The target is tRNA 2-thiouridine synthesizing protein A from Pseudomonadota.

Target sequence: MSDSILVDARGHRCPVPSLRLRKAMEGLAPGIRLTLLASDPMARIDVPYLMADLGGMVCAVEEQDGALRITVETGAVPTG

Starting antibody Fv, numbered sequentially along each chain: VH: EVQLVQSGAEVKKPGESLKISCKGSGYTFTDHYIAWVRQMPGKGLEWMGMIDPEESETRYSPSFQGQVTISADKSITTAYLQWSSLKASDTAMYYCARGRGMSVGGLDYWGQGTLVTVSS VL: DIVMTQTPLSSPVTLGQPASISCRSSQSLLVGNDLILLSWLQQRPGQPPRLLIYKGSNRFSGVPDRFSGSGAGTDFTLKISRVEAEDVGVYYCMQTDDVPPTFGGGTKVEIK

Structure prediction before any mutation:
Amino acid sequence: MSDSILVDARGHRCPVPSLRLRKAMEGLAPGIRLTLLASDPMARIDVPYLMADLGGMVCAVEEQDGALRITVETGAVPTG
Amino acid sequence: EVQLVQSGAEVKKPGESLKISCKGSGYTFTDHYIAWVRQMPGKGLEWMGMIDPEESETRYSPSFQGQVTISADKSITTAYLQWSSLKASDTAMYYCARGRGMSVGGLDYWGQGTLVTVSS
Amino acid sequence: DIVMTQTPLSSPVTLGQPASISCRSSQSLLVGNDLILLSWLQQRPGQPPRLLIYKGSNRFSGVPDRFSGSGAGTDFTLKISRVEAEDVGVYYCMQTDDVPPTFGGGTKVEIK
């Protein structure tokens, strides 16, 4: 919670929220937490697929004030 | 094995209502969106809209907004495409397909299609 | 809407020879440095479409390696290295860079 990198993508439509999250994850060591704020509800489907593609994981999905709050954690990037 | 099984072919008259179905199995239904795709006789593919079945959040192509209703019942893993008043121009094959998310792309599994024939 | 333009409309090929299908988008489908939101579908006669390629060049599960996708920006190509009888059908490109997703008009591959 306190060590989470914030990625604010509210006001943007998919795929932009996921792409901002992907950008923020570039170069990070495994085990780093990030929190995406997204107002487009499709982020709930996009982000888990993106995490599977990048070798990360979804830690929590919460809704607050009409926006999604999605916490992810970096992992090893899969080959291919 | 992931499967999408659609309801059977329909023969209707203009002005009638219709609701066709797409039942998903072999995966967690609420983890993927379902898209509906139209293929008019002898023509290409047209994306009509999609639904996130967990939230019942829909998104429509502008060409289909207000023309159809997309819905889902997650308790029976089924998505629906619905017309309140069919037109002869609605004659087409209708596919449901499972989406992988916009940021990865692709409609990875497809239903067998539902042929809708609307004739006056 | 992003317009997807496919060429050729029809591609008659001799069995065992290569086929090449072109798709052009009205705006770049490259997002960030390396993400390409372009898919290829195959529709065999009388069948629903099936996914062949996603993210520009990734083969979907069970797709033979004779299918390959390439391209960047606005120009994309699907290649079949050696056409087999089962490859007859219509091929569509599809973008998911923007809503609504859109398809190209299709390219019919047939044996001559």
């Amino acid at each position: 919670m306190s060590d989470s990198i914030l990625v604010d993508a509210r006001g943007h439509r998919c795929p932009v929220p996921s792409l901002r999250l992907r950008k923020a994850m570039e170069g990070l060591a495994p085990g780093i937490r990030l929190t995406l704020l997204a107002s487009d509800p499709m982020a709930r489907i996009d982000v888990p697929y993106l995490m599977a593609d990048l070798g990360g994981m979804v830690c929590a999905v919460e809704e607050q004030d009409g926006a999604l709050r999605i916490t992810v954690e970096t992992g090893a990037v899969p080959t291919g | 094995e992931v499967q999408l099984v659609q309801s059977g072919a329909e023969v209707k008259k203009p002005g009638e209502s219709l609701k066709i179905s797409c039942k998903g199995s072999g995966y967690t239904f609420t983890d993927h969106y379902i898209a509906w795709v139209r293929q008019m006789p002898g023509k290409g593919l047209e994306w009509m809209g999609m639904i996130d079945p967990e939230e019942s959040e829909t998104r429509y192509s502008p060409s289909f907004q207000g023309q159809v209703t997309i819905s889902a019942d997650k308790s029976i893993t089924t998505a629906y495409l619905q017309w309140s008043s069919l037109k002869a121009s609605d004659t087409a094959m209708y596919y449901c397909a499972r989406g992988r998310g916009m940021s990865v792309g692709g409609l990875d599994y497809w239903g067998q299609g539902t042929l809708v024939t609307v004739s006056s | 809407d992003i317009v997807m333009t496919q060429t050729p409309l029809s591609s008659p090929v001799t069995l065992g020879q290569p086929a090449s299908i072109s798709c052009r988008s009205s705006q770049s489908l490259l997002v960030g440095n390396d993400l390409i939101l372009l898919s290829w579908l195959q529709q065999r006669p009388g069948q629903p479409p099936r996914l062949l390629i996603y993210k520009g060049s990734n083969r979907f599960s069970g797709v033979p390696d004779r299918f390959s996708g390439s391209g960047a920006g606005t120009d994309f190509t699907l290649k079949i290295s050696r056409v087999e009888a089962e490859d007859v059908g219509v091929y569509y490109c599809m973008q998911t860079d923007d809503v609504p997703p859109t398809f190209g008009g299709g390219t019919k591959v047939e044996i001559k």

All structures and outcomes are computed rather than measured, reflecting how a prediction model rates each variant's interface.

The first step, heavy-chain T30D with S103L, underperforms in silico. In the starting design, Thr30 only grazes target Arg44, while Ser103 sits loosely beside target Pro15, Ser18, Asp46 and Leu50. The variant cannot be placed reliably, so its contacts offer no explanation, and the starting design remains the incumbent.

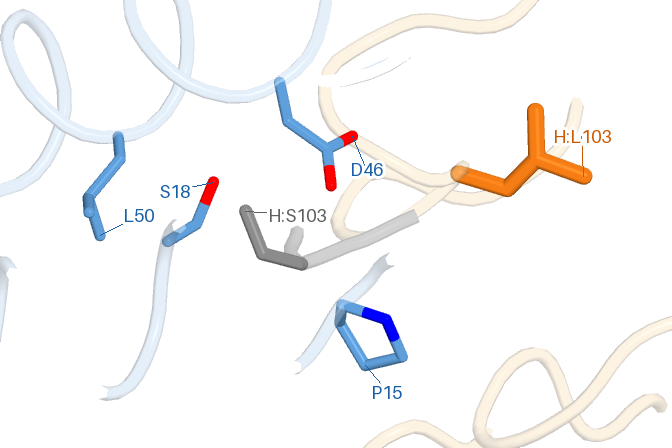
Heavy-chain S103L, laid onto the earlier pose near target Pro15, Ser18, Asp46 and Leu50, with the old side chain gray, the new one orange and target residues blue. Dashes in these pictures mark polar contacts in a single prediction; the discussion ignores those that don't recur across predictions.

Light-chain V31E with L35D brings a predicted gain, and both changes enter the incumbent. In CDR-L1, Leu35 rests against target Arg22; Asp35 keeps that contact and forms a salt bridge, replacing the one from light-chain Asp34. Glu31 gives up the valine's contact with target Leu19. A better-placed negative charge probably helps, although the two changes are not separated.

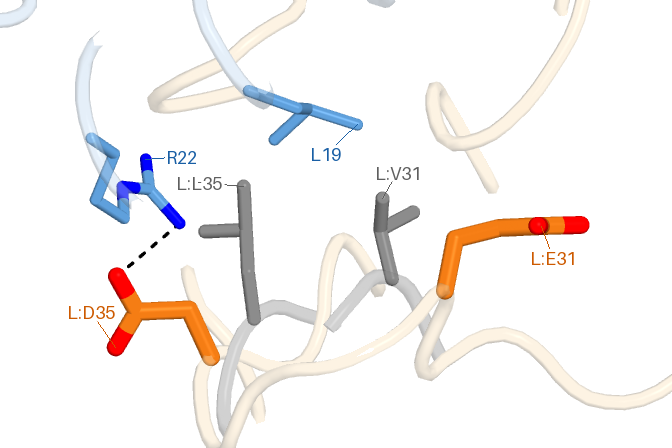
Light-chain L35D and V31E beside target Leu19 and Arg22.

With heavy-chain H32F and light-chain D98F, predicted affinity decreases sharply. His32 lies against target Tyr49 and hydrogen-bonds to it, whereas Asp98 hardly reaches target Pro15. No dependable pose emerges, but phenylalanine's inability to make the histidine's hydrogen bond is one plausible cost.

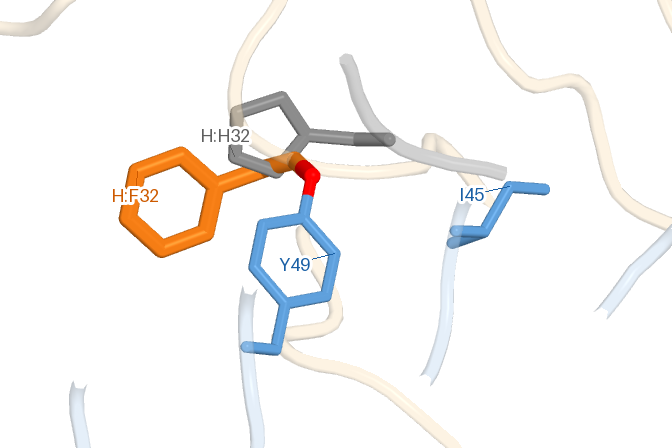
Heavy-chain H32F with target Ile45 and Tyr49.

Heavy-chain R100M plus M102W, both in CDR-H3, is far inferior by the score. Arg100 leans on target Tyr49, and Met102 fits against target Cys14 and Pro15 while its backbone bonds to target Asp46. A rigid indole may not fit where flexible methionine does, though the variant's placement is too uncertain to tell.

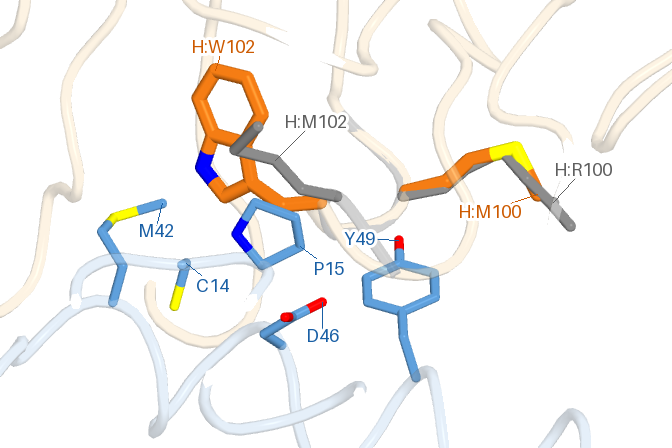
Heavy-chain R100M and M102W among target Cys14, Pro15, Asp46 and Tyr49.

Pairing heavy-chain M102W with V104N gives a large predicted loss. Besides replacing the methionine, this puts a polar amide where Val104 meets target Tyr49 and Asp53. Again the model finds no convincing arrangement. Tryptophan is the common suspect, but it is never tested alone.

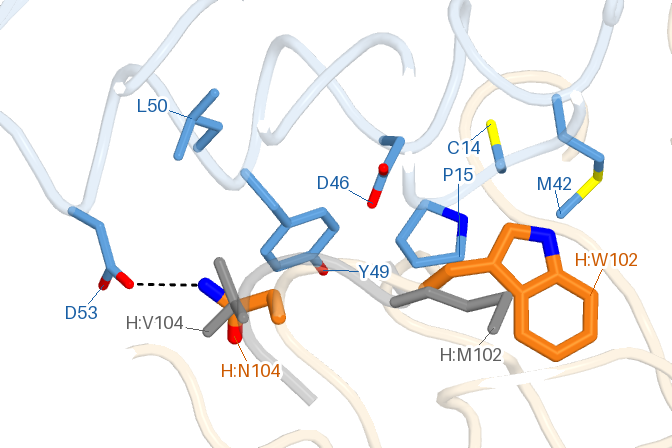
Heavy-chain M102W and V104N near target Cys14, Pro15, Tyr49 and Asp53.

The next step, heavy-chain V104I with light-chain K55L, is predicted to be damaging. Ile104 preserves the valine's contacts with target Tyr49 and Asp53, but Leu55 in CDR-L2 cannot replace the lysine's salt bridge to that aspartate. The missing charge pair is a likely cause; heavy-chain Arg59 and Met102 also lose contact with target Met42 and Cys14, respectively.

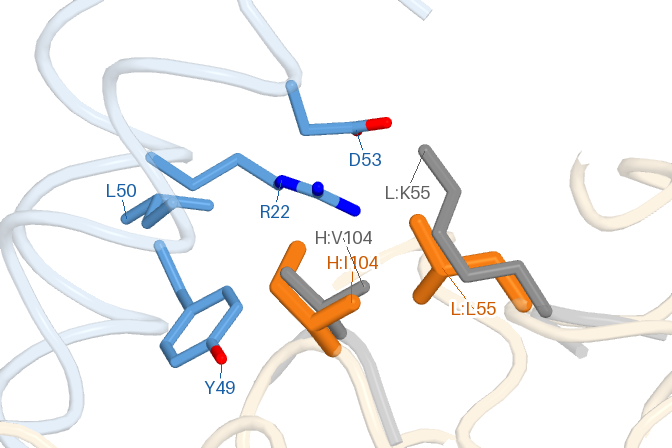
Heavy-chain V104I and light-chain K55L with target Arg22, Tyr49 and Asp53.

Heavy-chain S103Y with light-chain V99E outperforms the incumbent in silico and replaces it. Tyr103 gives up the serine's side-chain hydrogen bond to target Asp46 but keeps the backbone one. Its ring spreads across target Ser18, Leu19, Arg22 and Leu50, and it hydrogen-bonds to that arginine. In CDR-L3, Glu99 adds a salt bridge to target Arg13, which valine merely touches. Filling the partly hydrophobic space between the target's helices plausibly helps, though either change could contribute.

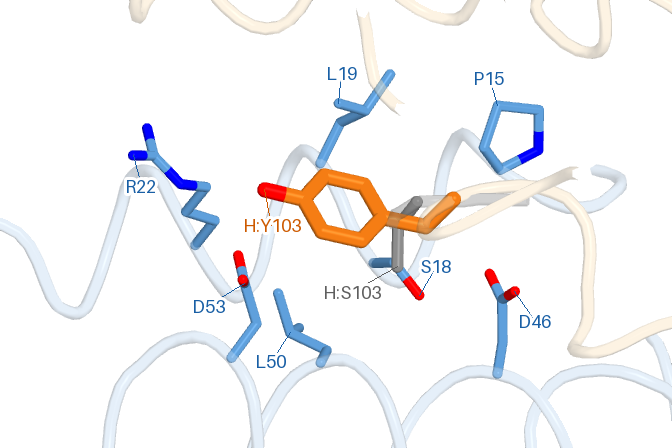
Heavy-chain S103Y amid target Ser18, Leu19, Arg22, Asp46 and Leu50.

Heavy-chain R59K with Y103F produces a steep predicted loss. Lys59 retains the salt bridge to target Asp40, and Phe103 retains the ring contacts and backbone bond, losing the hydrogen bond to target Arg22. The tyrosine hydroxyl or the arginine's geometry may matter, but such similar contacts hardly explain the size of the drop.

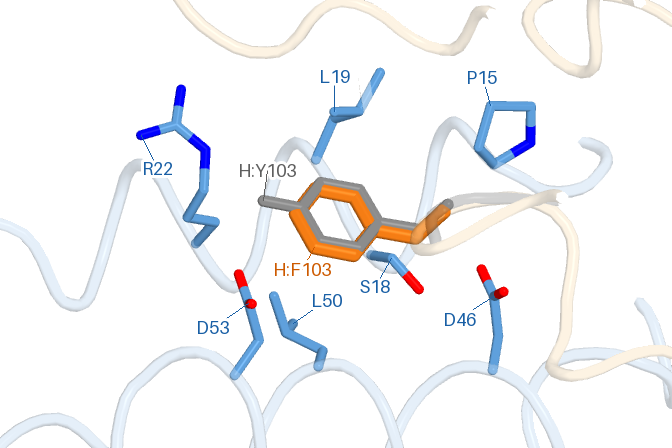
Heavy-chain Y103F with target Ser18, Leu19, Arg22 and Leu50.

For heavy-chain M102Y with V104S, predicted affinity decreases. Tyr102 keeps the methionine's contacts and reaches target Met42, while Ser104 stays against target Tyr49 and adds a backbone bond to target Asp46. Elsewhere, packing is lost between heavy-chain Met50 and target Met42 and between heavy-chain Tyr103 and target Arg22. Like charges also approach, including heavy-chain Arg59 and target Arg13. These shifts may outweigh the local additions.

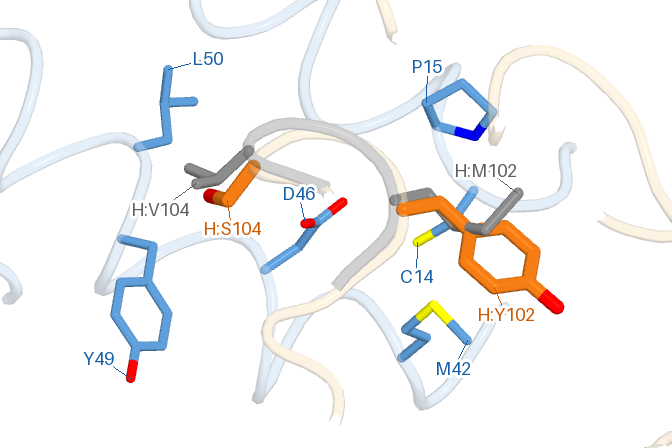
Heavy-chain M102Y and V104S near target Pro15, Met42, Asp46 and Tyr49.

Heavy-chain Y33F with the light-chain reversion E99V is predicted to be advantageous, and the pair is carried forward. In CDR-H1, Tyr33 contacts target Met42, whereas Phe33 also engages target Ile45, suggesting that a plain ring suits this nonpolar patch. Heavy-chain Val104 regains contact with target Asp53. Val99 surrenders the salt bridge to target Arg13, which therefore appears dispensable.

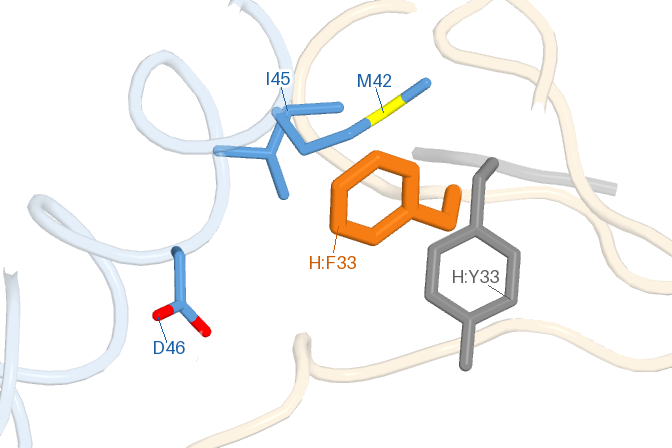
Heavy-chain Y33F beside target Met42, Ile45 and Asp46.

Heavy-chain G101Y together with M102Y underperforms badly in silico. Gly101 barely brushes target Asp46 and Tyr49, but adjoins the Met102 backbone that bonds to this aspartate. Two large rings could distort the loop, although there is no trustworthy pose to confirm it.

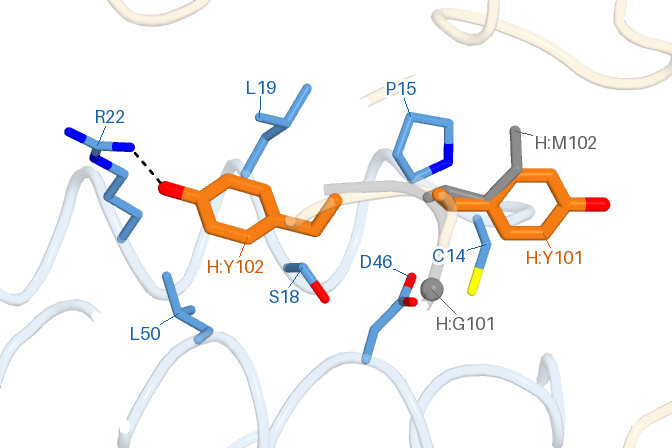
Heavy-chain G101Y and M102Y with target Cys14, Pro15, Leu19 and Asp46.

Combining heavy-chain Y103W and V104F is predicted to be severely damaging. Trp103 touches target Ser18, Leu50 and Asp53 but loses target Leu19, Arg22 and the backbone bond to Asp46. Phe104 makes no lasting contact where valine meets target Tyr49 and Asp53. Together, the larger residues seem too bulky for the loop to seat properly.

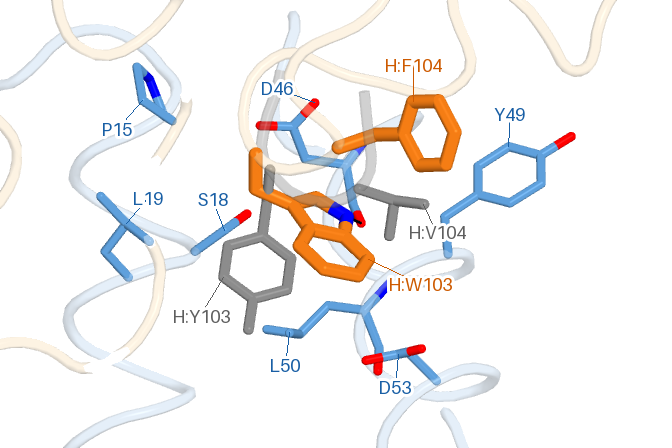
Heavy-chain Y103W and V104F among target Ser18, Asp46, Tyr49, Leu50 and Asp53.

Light-chain L37G with Y54R is markedly inferior by the score. Leu37 covers target Pro15 and Leu19, while framework residue Tyr54 only skims target Asp53. The variant's binding mode is unresolved, but glycine removes a hydrophobic side chain and may loosen CDR-L1.

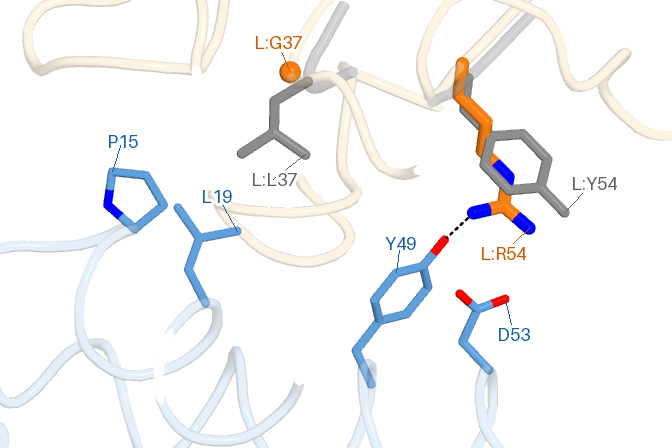
Light-chain L37G and Y54R with target Pro15, Leu19, Tyr49 and Asp53.

Heavy-chain R100M with M102Y yields a predicted loss. Met100 still lies on target Tyr49, and Tyr102 keeps the contacts with target Cys14 and Pro15 and the backbone bond to target Asp46. The contacts leave this result unexplained.

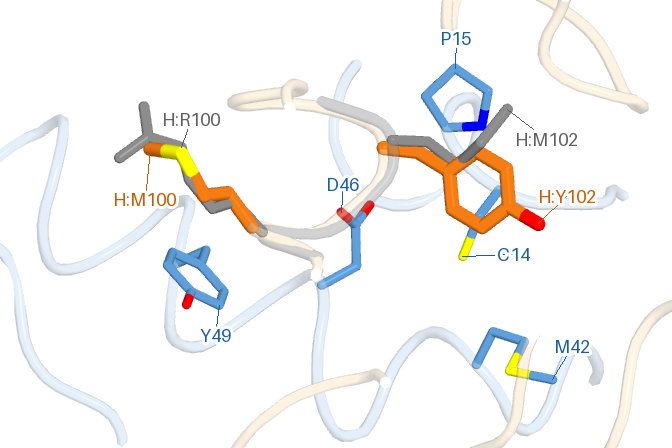
Heavy-chain R100M and M102Y beside target Cys14, Pro15, Asp46 and Tyr49.

After heavy-chain T30W and F33M, predicted affinity decreases greatly. In the incumbent, the Thr30 backbone bonds to target Arg44 and Phe33 covers target Met42 and Ile45. Added bulk at one position or loss of the flat ring at the other may be responsible; the model cannot settle on a pose.

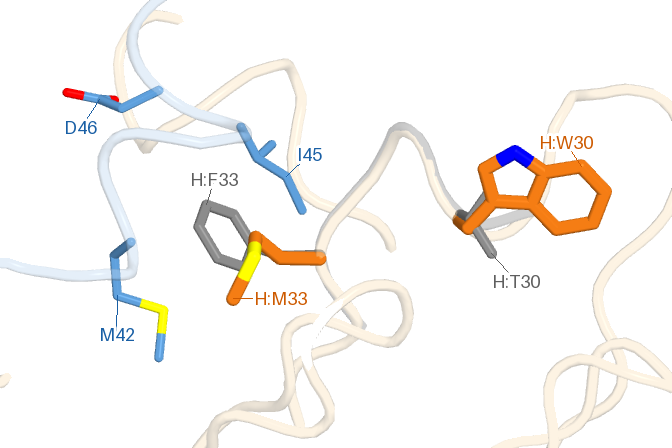
Heavy-chain F33M and T30W, laid onto the earlier pose, with target Met42, Ile45 and Asp46.

Heavy-chain T30E with G99L is inferior by the score. Glu30 maintains the backbone bond to target Arg44, and Leu99, like glycine, scarcely reaches target Tyr49. Heavy-chain Asp31 even gains a salt bridge to that arginine, so the contacts do not account for the decline.

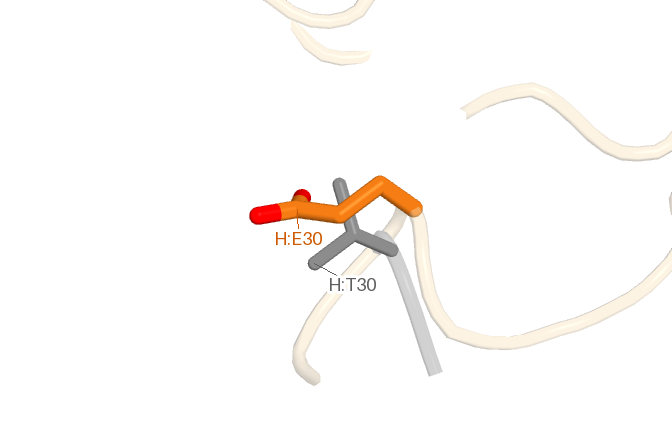
Heavy-chain T30E, with no target residue near enough to draw.

Heavy-chain H32F with Y103V results in a large predicted loss. Phe32 stays against target Tyr49 without the histidine's hydrogen bond. Val103 keeps the backbone bond and touches target Pro15, Leu19 and Asp46, but no longer reaches target Ser18, Arg22 or Leu50. Both the missing bond and the shorter reach may contribute.

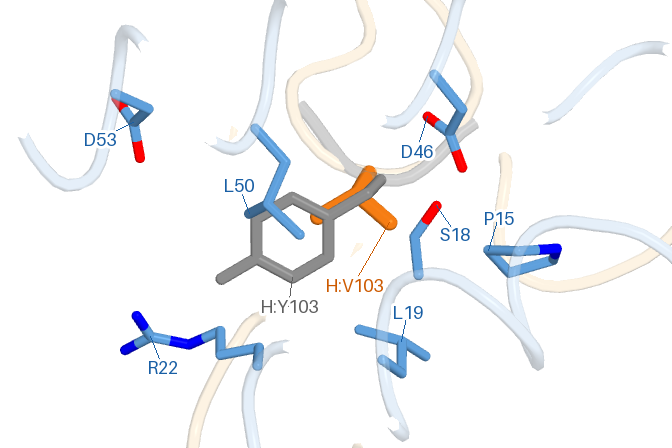
Heavy-chain Y103V amid target Pro15, Ser18, Leu19, Arg22, Asp46 and Leu50.

The best design overall is the incumbent carrying heavy-chain Y33F and S103Y with light-chain V31E and L35D. It is far superior to the start by the score, and its interface is confidently modelled.

Final sequence: VH: EVQLVQSGAEVKKPGESLKISCKGSGYTFTDHFIAWVRQMPGKGLEWMGMIDPEESETRYSPSFQGQVTISADKSITTAYLQWSSLKASDTAMYYCARGRGMYVGGLDYWGQGTLVTVSS VL: DIVMTQTPLSSPVTLGQPASISCRSSQSLLEGNDDILLSWLQQRPGQPPRLLIYKGSNRFSGVPDRFSGSGAGTDFTLKISRVEAEDVGVYYCMQTDDVPPTFGGGTKVEIK

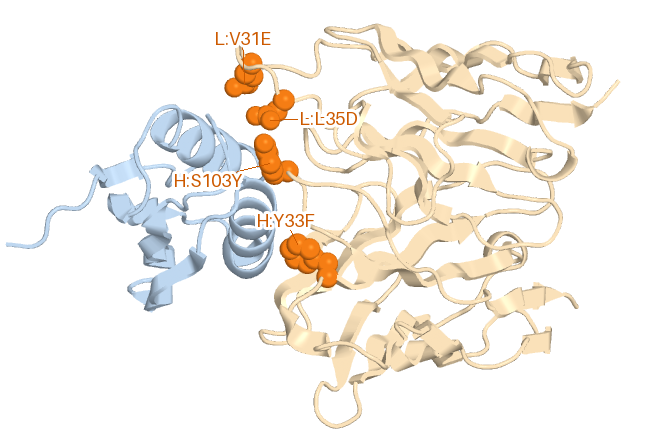
The whole final complex, with the target pale blue, the binder pale orange and side chains that differ from the start as orange spheres.

The predictions favor a CDR-H3 that fits closely against the target's helices, with the backbone at heavy-chain positions 102 and 103 bonded to target Asp46. The preferred heavy-chain side chains are flexible Met102 against target Cys14 and Pro15, aromatic Tyr103 across target Ser18, Leu19, Arg22 and Leu50, and compact Val104 beside target Tyr49 and Asp53. Heavy-chain Arg100 and hydrogen-bonding His32 also hold target Tyr49. Nonpolar cover comes from heavy-chain Phe33 on target Met42 and Ile45, and from light-chain Leu37 on target Pro15 and Leu19.

Around this core, the favored design pairs opposite charges: light-chain Asp35 and Lys55 with target Arg22 and Asp53, and heavy-chain Asp52 and Arg59 with target Arg44 and Asp40. The predictions disfavor variants with aromatics at heavy-chain positions 101, 102 or 104, replacements for heavy-chain His32 or Tyr103, or removal of light-chain Leu37 or Lys55. Because every step makes two changes, these single-position preferences remain inferences.